Design review of an antibody Fv against an ACT domain-containing protein

The binder covers a stretch of beta strands and adjoining loops on its target, an ACT domain-containing protein. Aromatic and aliphatic side chains lie exposed on this surface, among small polar residues and charges of both signs.

Target sequence: MTVQQLSVFIENKAGTLLKVLELLKEAKIQLIASTIADTVEYGIYRIICSEPMRAYNTLKEANISVALSDVFALTLDNQVGRAADAIKIFSDAKIGITYMYSFLLGDKGILIFRTDNPDRAREVIILNNLSFVADKDLSSLI

Starting Fv: VH: QITLKESGPTLVKPTQTLTLTCTFSGFSVDDIEIAVSWIRQPPGKALEWLALIFWVDKVFNNPSLKSRLTVTKDTSKNQVVLTMTNMDPVDTATYYCARGDIIHGFDYWGQGTLVTVSS VL: DIQMTQSPSSLSTSVGDRVTITCRASQGVSYKLAWYQQKPGKAPKLLIYEATFLQSGVASRFSGSGSGTDFTFTISSLQPEDVATYFCQQYYYTPYTFGQGTKLEIK

Predicted structure:
Amino acid sequence: MTVQQLSVFIENKAGTLLKVLELLKEAKIQLIASTIADTVEYGIYRIICSEPMRAYNTLKEANISVALSDVFALTLDNQVGRAADAIKIFSDAKIGITYMYSFLLGDKGILIFRTDNPDRAREVIILNNLSFVADKDLSSLI
Amino acid sequence: QITLKESGPTLVKPTQTLTLTCTFSGFSVDDIEIAVSWIRQPPGKALEWLALIFWVDKVFNNPSLKSRLTVTKDTSKNQVVLTMTNMDPVDTATYYCARGDIIHGFDYWGQGTLVTVSS
Amino acid sequence: DIQMTQSPSSLSTSVGDRVTITCRASQGVSYKLAWYQQKPGKAPKLLIYEATFLQSGVASRFSGSGSGTDFTFTISSLQPEDVATYFCQQYYYTPYTFGQGTKLEIK
């Protein structure tokens, strides 16, 4: 029920961001979604891509500060309020959401999130029969 | 449960080097997108941020103290170490380690350790 | 360095009263502002992050508002256990800096 996310440490935001995108392009790795969280002095560029381990190795060899981690990925139908409904389920279970972002893949919404309690989040997903994806499923949906 | 605990000497003489260790439970010093900071509080005064170390090997220091500070991490022991040179009585404070991230500021703190600098 | 100036420096009020503490940054810090509670002999406890969001496990009587340079912290109805010193802190630009604190007491 998780996908692998790259988390890239960005100090020179414009230069480092372009270098990362060019490296992934040259390696023929498809960017599925990304978001950036930043302050004045640094940012974290978060990437969901077609081949996360190969992307990680490519960026590491180019001396880019990067790590891989698992994040939860839910599928939502394309109806109003579905993200709020899903978040309410985790809120009612007292599970903290560290961050989230979403994108459309085909006719489905994909909600990516990280939590402070992954074991409880897995339980809540199962108990509430929430629809989820993994890395292999993301590739098949492209 | 996420916990942090500071350890090291409670009394240091002027000019000596202070070494404090922060030991974590419930998370790793390499956990993605987190940073560990050192923060101090002189008795009755405001908190002062000293330094942080990211899950990558990047360190930011308070510029007013940067020549005196070294922050390192030891992933195998799940620890972060502060070294502060040339201690002075004005450095007497409670020293905290704290976990943070780009969203929350400092969400988990150690209990703190009082370090007294005197002859 | 970004200076954080709190007002008032101390406050004495009654149980059930609404408490308001302000924090001004010398430069814009966007939403990267936190509020902490510190009781004597204890470490600070995070109450509010990104200016307005309540930390998990924190009572709903606490709230924050503002962005940029001007921030407000509110206790909607003061409780006896809220006696503490309250600090704002910016985490937008290093060095991260704290307000001088507001000591809250009950009459």

All structures and outcomes here are computed predictions, with no assay behind them. Numbering is sequential along each chain and follows no antibody scheme. Binder residues are marked heavy or light, and all others belong to the target.

At the start, CDR-H1 lies across the strands, with heavy Ile32 against Ala67, Ser69 and Arg114, and heavy Glu33 beside Gln5, Ser7 and Arg46. CDR-H2 gathers around Phe9 and Tyr42. CDR-H3 places heavy Ile102 between Ala37 and Ile44, while CDR-L3 meets the loop bearing Val40 and Glu41.

Trial 1. What heavy I32V and F54W do to predicted binding is strengthen it. In CDR-H1, the valine keeps Ala67 and Ser69 but no longer reaches Arg114. In CDR-H2, the tryptophan lies against Phe9 and Tyr42, as the phenylalanine does. Nearby, heavy Trp55 gains Ser7 and Ala67, and heavy Phe60 gains Phe9. The pair seems to seat CDR-H2 more closely, though neither mutation can be credited alone. Both carry forward.

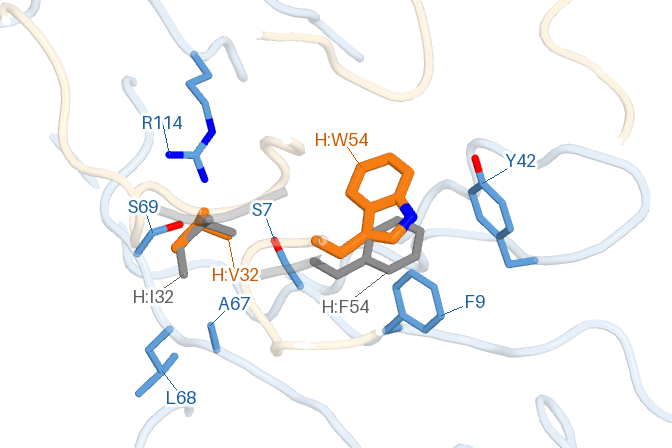
Heavy I32V and F54W near target Phe9, Tyr42, Ala67 and Ser69, with old side chains gray, new ones orange and target residues blue. Throughout, dashed lines are the polar contacts of just the one model drawn; the description keeps to bonds found in a majority of the models.

Trial 2. Due to heavy F60Y and light Y96F, the modelled interaction is reinforced. Heavy Tyr60 keeps the ring contacts with Phe9 and Tyr42 and adds a hydrogen bond to Glu11. In CDR-L3, light Phe96 gives up a hydrogen bond to Tyr42 and only grazes it, while light Tyr92 gains a backbone-to-backbone bond with Val40. The new bonds plausibly outweigh the loss, and both mutations are kept.

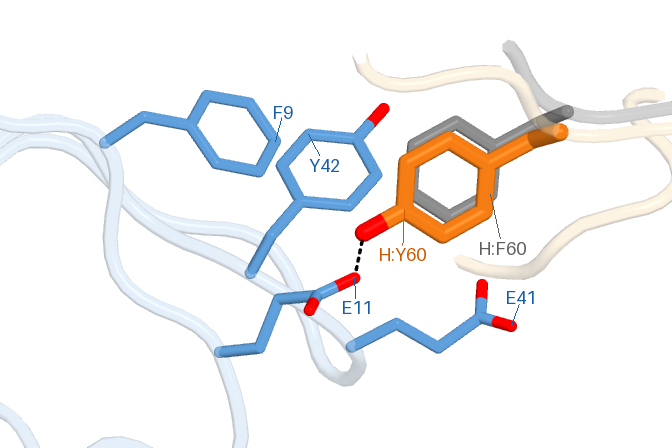
Heavy F60Y with target Phe9, Glu11, Glu41 and Tyr42.

Trial 3. Binding is evaluated for heavy W54M and I102T, which are predicted to hurt it badly. In the best design so far, the tryptophan covers Phe9 and Tyr42, and the isoleucine fits among Ala37, Asp38, Thr39, Tyr42 and Ile44. The mutant cannot be placed reliably on the target, so its contacts are unknown. Shrinking two hydrophobic side chains at once is a likely cause. Neither mutation is kept.

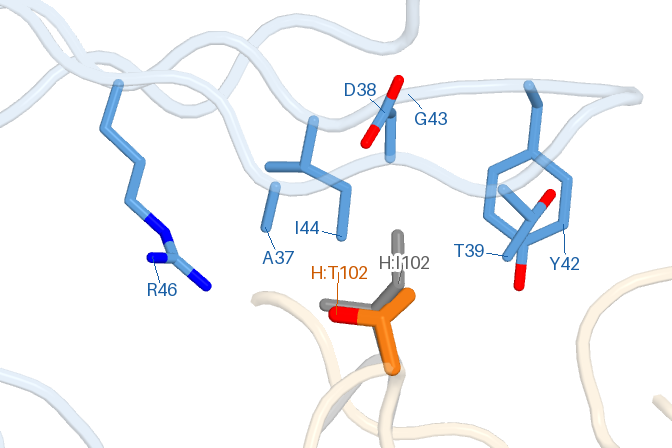
Heavy I102T with target Ala37, Asp38, Thr39, Tyr42 and Ile44.

Trial 4. What heavy E33L and W54Y do to computed binding is weaken it sharply. Heavy Glu33 forms a salt bridge with Arg46 and hydrogen bonds with Gln5, Ser7 and Tyr99, none of which a leucine side chain can supply. Tyrosine also offers Phe9 and Tyr42 a smaller ring than tryptophan. No dependable structure of the complex emerges, so this explanation rests on chemistry. Both mutations are dropped.

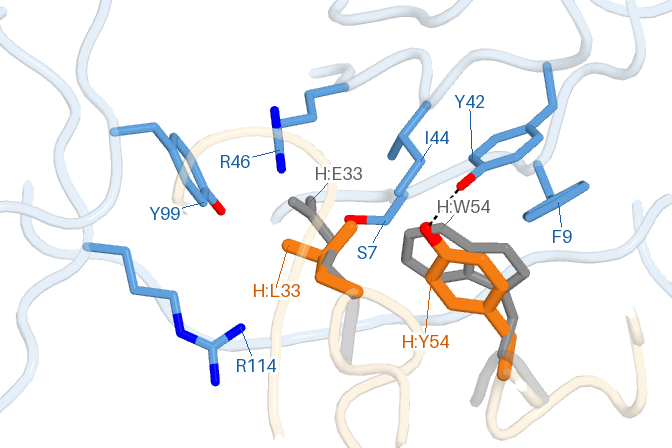
Heavy E33L and W54Y with target Ser7, Phe9, Tyr42, Arg46 and Tyr99.

Trial 5. Due to heavy V32P and W54F, the predicted interaction is undermined. Proline keeps Ala67 and Ser69 and adds a backbone hydrogen bond to Arg114, and phenylalanine still meets Phe9 and Tyr42. However, heavy Trp55 loses Ser7 and Ala67, reversing its gain in trial 1. This suggests that heavy Trp54 helps position its neighbor, although proline may also alter CDR-H1. The design stays as it is.

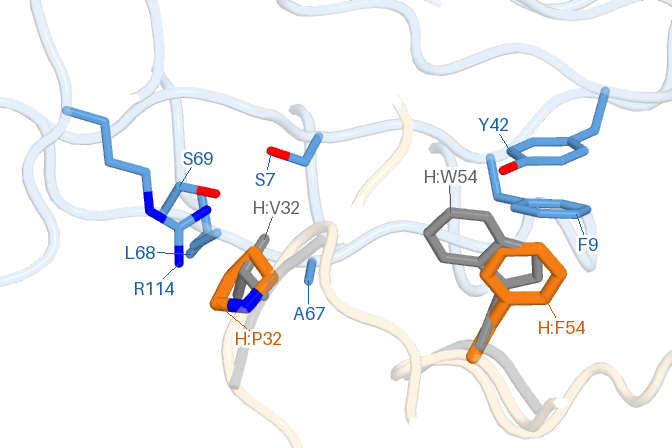
Heavy V32P and W54F with target Phe9, Tyr42, Ala67, Ser69 and Arg114.

Trial 6. Binding is modelled for heavy V32M, K58Y and I102E, which hurt it severely. Methionine leaves Ala67 and Ser69 and just brushes Arg114. In CDR-H2, tyrosine replaces the salt bridge to Glu11 with a hydrogen bond. Glutamate pairs with Arg46 but retains only Ala37 from the isoleucine's broad footprint, and heavy Glu33 slips off Ile44. The new charge pair apparently cannot repay so much lost packing. None of these is kept.

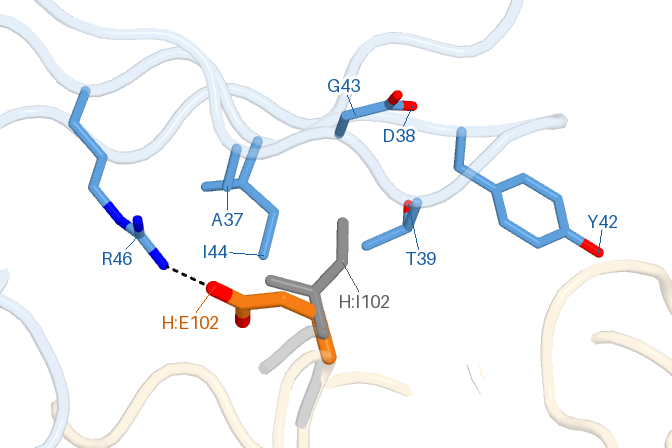
Heavy I102E with target Ala37, Tyr42, Ile44 and Arg46.

Trial 7. What heavy E33W and Y60V do to expected binding is weaken it greatly. Tryptophan puts a bulky, neutral ring where the glutamate engages Gln5, Ser7, Arg46 and Tyr99. Valine removes both the ring lying on Phe9 and Tyr42 and the hydroxyl available to Glu11. Either could be costly, but the mutant's placement is too uncertain to read new contacts. Both are discarded.

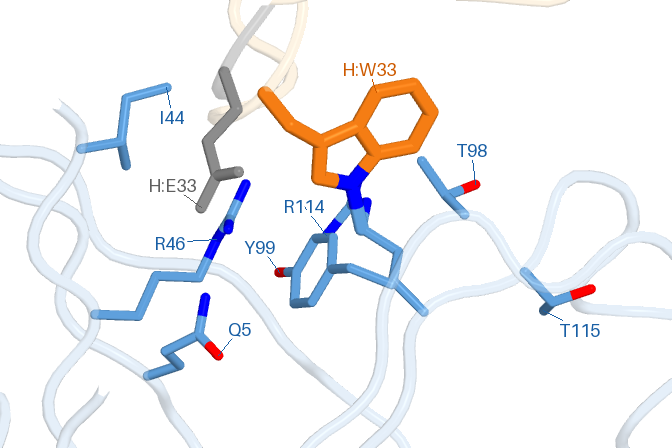
Heavy E33W with target Gln5, Ile44, Arg46 and Tyr99.

Trial 8. Due to heavy V32I and light Y49A, the computed interaction is undermined. Despite its extra carbon, isoleucine holds only Ser69 and loses Ala67. Alanine, in the light framework, removes a glancing contact with Ile97, and heavy His104 comes away from Thr98. The tyrosine may help support CDR-H3, but its effect cannot be separated from that of the heavy mutation. Neither carries forward.

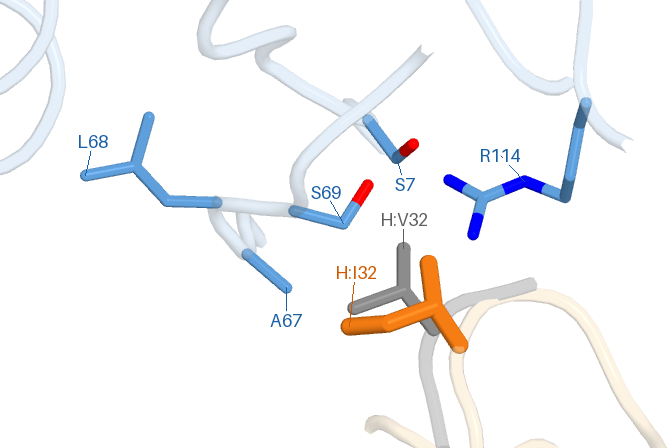
Heavy V32I with target Ala67, Leu68, Ser69 and Arg114.

Trial 9. Binding is evaluated for heavy D107A with light Y31N and F96H, which are predicted to help it. Heavy position 107 in CDR-H3 and light position 31 in CDR-L1 make no consistent target contact before or after. Light His96, like the phenylalanine, only skims Tyr42. The contacts do not explain the gain, which might come from loop shape or overall charge. All three join the best design so far.

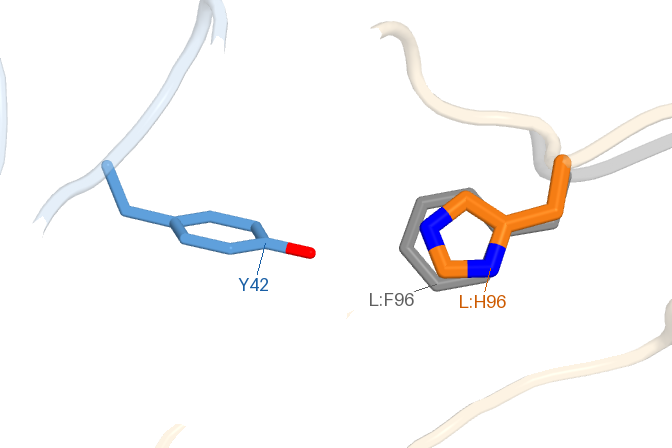
Light F96H with target Tyr42.

Trial 10. What heavy I102Q and light T94Y do to predicted binding is weaken it drastically. Glutamine bonds to the backbone of Ala37 but lets go of Asp38, Thr39 and Gly43. In CDR-L3, tyrosine reaches Tyr42 and keeps the backbone bond to Glu41, while the threonine's side-chain bond disappears. Heavy Tyr60 also loses Tyr42, and light Tyr92 its bond to Val40. The fit around this target loop appears to loosen, and neither mutation is retained.

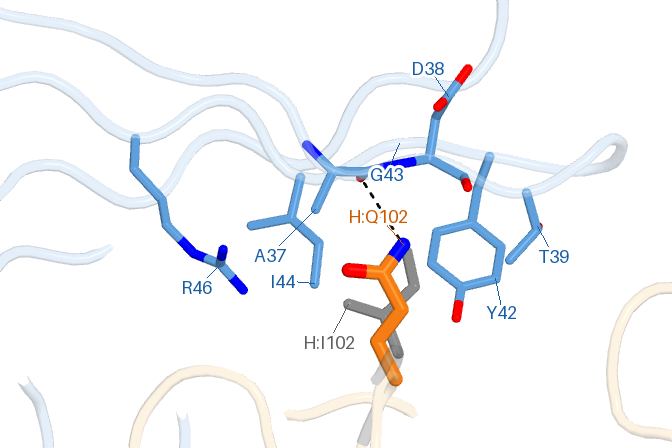
Heavy I102Q with target Ala37, Asp38, Thr39, Tyr42 and Gly43.

Trial 11. Due to heavy I103N and H104R, the modelled interaction is reinforced. Where isoleucine makes only faint contacts, heavy Asn103 hydrogen bonds to Arg46 and rests against Tyr99. Heavy Arg104 keeps Thr98 and adds a salt bridge to Asp116. That aspartate also gains a salt bridge from heavy Arg99 and contacts with heavy Ile2 and Tyr108. CDR-H3 seems to extend the interface by matching the polar groups here. Both mutations carry forward.

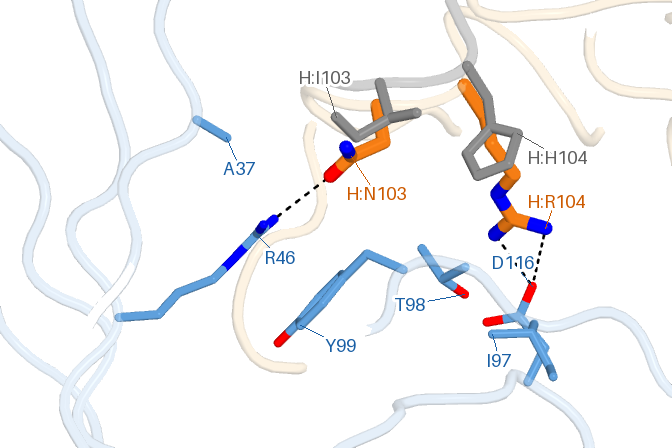
Heavy I103N and H104R with target Arg46, Thr98, Tyr99 and Asp116.

Trial 12. Binding is computed for heavy E33F and light Y91S, which hurt it badly. Phenylalanine lies against Ser69 and Arg114, abandoning the glutamate's bonds to Gln5, Ser7, Arg46 and Tyr99. Heavy Val32 loses Ser69, and heavy Ile2 and Arg99 lose Asp116. Light position 91 hardly meets Thr39 in either form, so the lost polar network is the likelier cause. Both are dropped.

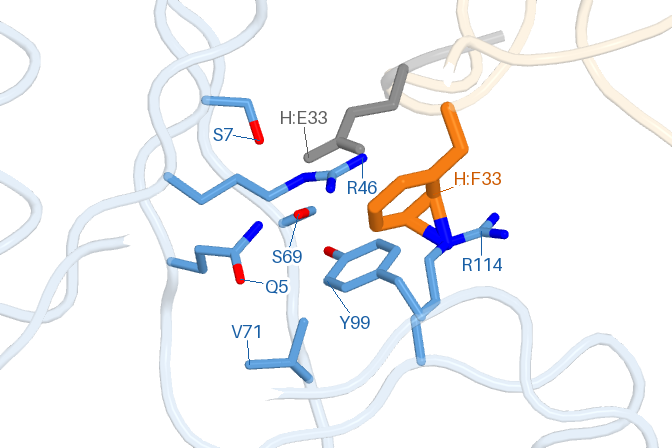
Heavy E33F with target Gln5, Ser7, Arg46, Ser69 and Arg114.

Trial 13. What heavy I102W and light S56H do to modelled binding is weaken it sharply. Tryptophan keeps the isoleucine's partners except Thr39 and bonds to the backbone of Ala37. In CDR-L2, histidine preserves the bond to the Lys94 backbone and adds packing there. Despite some gains elsewhere, heavy Asn103 loses Tyr99, and heavy Ile2 and Arg99 lose Asp116. The large ring may displace the rest of CDR-H3. The best design so far stands.

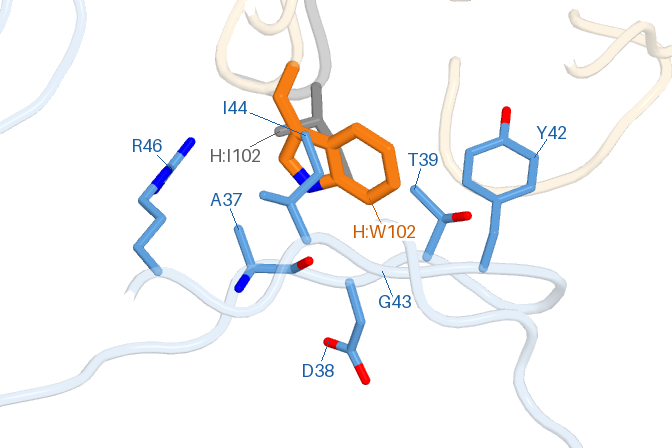
Heavy I102W with target Ala37, Asp38, Thr39, Tyr42 and Ile44.

Trial 14. Due to heavy E33Y and light K32Y, the predicted interaction is severely undermined. Heavy Tyr33 hydrogen bonds to Gln5, Ser7 and Ser69, but the Arg46 salt bridge and the Tyr99 bond are gone. In CDR-L1, light Tyr32 turns a marginal contact into a hydrogen bond to the Asp38 backbone and packing against Asp38 and Thr39. The indirect losses of trial 12 recur, suggesting that neutral hydrogen bonds cannot replace the glutamate's charge and fit. Neither mutation is kept.

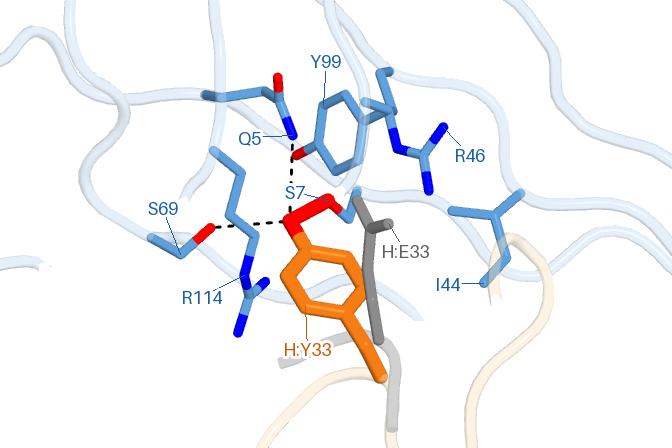
Heavy E33Y with target Gln5, Ser7, Arg46, Ser69 and Tyr99.

Trial 15. Binding is evaluated for heavy E33V, I102K and R104Y, which are expected to hurt it greatly. Valine touches Ser7 and Ile44 but makes none of the glutamate's polar bonds. CDR-H3 rearranges, with the lysine moving to Ile97 and Thr98 and the tyrosine taking over Ala37, Asp38, Thr39 and Tyr42. The salt bridges to Asp116 vanish. The exchange suggests that the patch around Ala37 prefers a largely nonpolar occupant. All three are discarded.

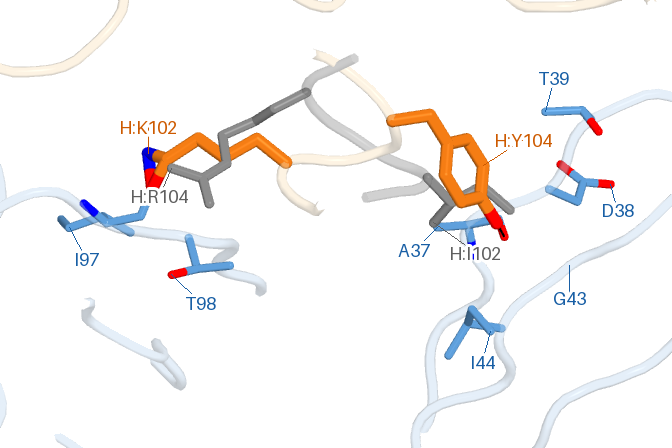
Heavy I102K and R104Y near target Ala37, Thr39, Ile97 and Thr98, with the old binder laid onto the new pose.

Trial 16. What heavy W54F and N103I do to computed binding is weaken it. Both restore starting residues. Phenylalanine keeps Phe9 and Tyr42, but heavy Trp55 again loses Ser7 and Ala67, as in trial 5. Isoleucine exchanges the Arg46 hydrogen bond and the Tyr99 contact for packing against Ala37, and heavy Ile2 leaves Asp116. Each reversion plausibly contributes, and neither is kept.

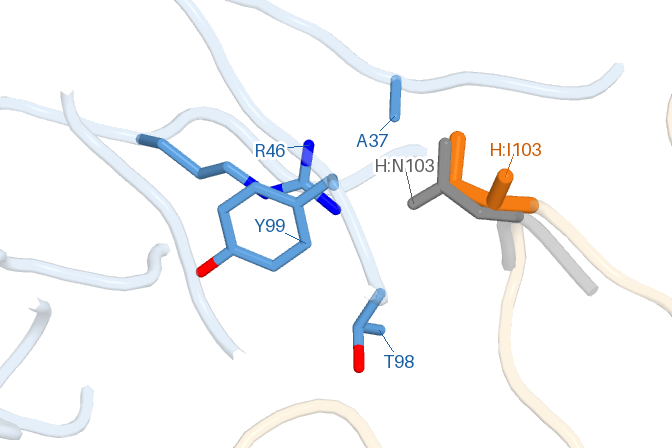
Heavy N103I with target Ala37, Arg46, Thr98 and Tyr99.

The best design overall comes from trial 11. It differs from the start by heavy I32V, F54W, F60Y, I103N, H104R and D107A, and by light Y31N and Y96H. Its predicted binding is far better than that of the starting Fv, and its interface is modelled with confidence.

Final Fv: VH: QITLKESGPTLVKPTQTLTLTCTFSGFSVDDVEIAVSWIRQPPGKALEWLALIWWVDKVYNNPSLKSRLTVTKDTSKNQVVLTMTNMDPVDTATYYCARGDINRGFAYWGQGTLVTVSS VL: DIQMTQSPSSLSTSVGDRVTITCRASQGVSNKLAWYQQKPGKAPKLLIYEATFLQSGVASRFSGSGSGTDFTFTISSLQPEDVATYFCQQYYYTPHTFGQGTKLEIK

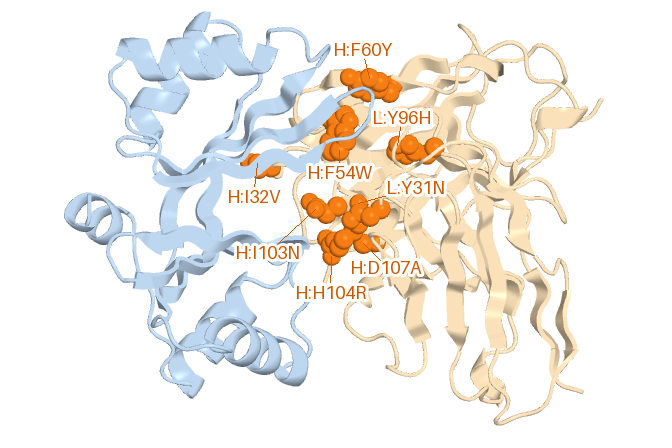
The final complex, with the target pale blue, the binder pale orange and side chains that differ from the start as orange spheres.

Because every trial combines mutations, the preferences at single positions are inferences. The predictions most consistently favor glutamate at heavy 33, where it pairs with Arg46 and bonds to Gln5, Ser7 and Tyr99, and a medium-sized hydrophobic side chain, isoleucine, at heavy 102. Every trial replacing either is predicted to bind far worse, even when new hydrogen bonds or a salt bridge appear.

Around Phe9 and Tyr42, the predictions favor an aromatic cluster of heavy Trp54, Trp55 and Tyr60, with heavy Lys58 and the tyrosine hydroxyl serving Glu11. They also favor a compact valine at heavy 32, a polar asparagine at heavy 103 facing Arg46, and arginine at heavy 104 joining heavy Arg99 at Asp116. Light Tyr92 and Thr94 hold the Val40 and Glu41 loop, while light His96 and Tyr49 end up hydrogen bonded to Tyr42 and the Ile97 backbone, respectively. On this computed evidence, the things to avoid are aliphatic or aromatic residues at heavy 33, polar, charged or oversized ones at heavy 102, and smaller side chains in place of heavy Trp54.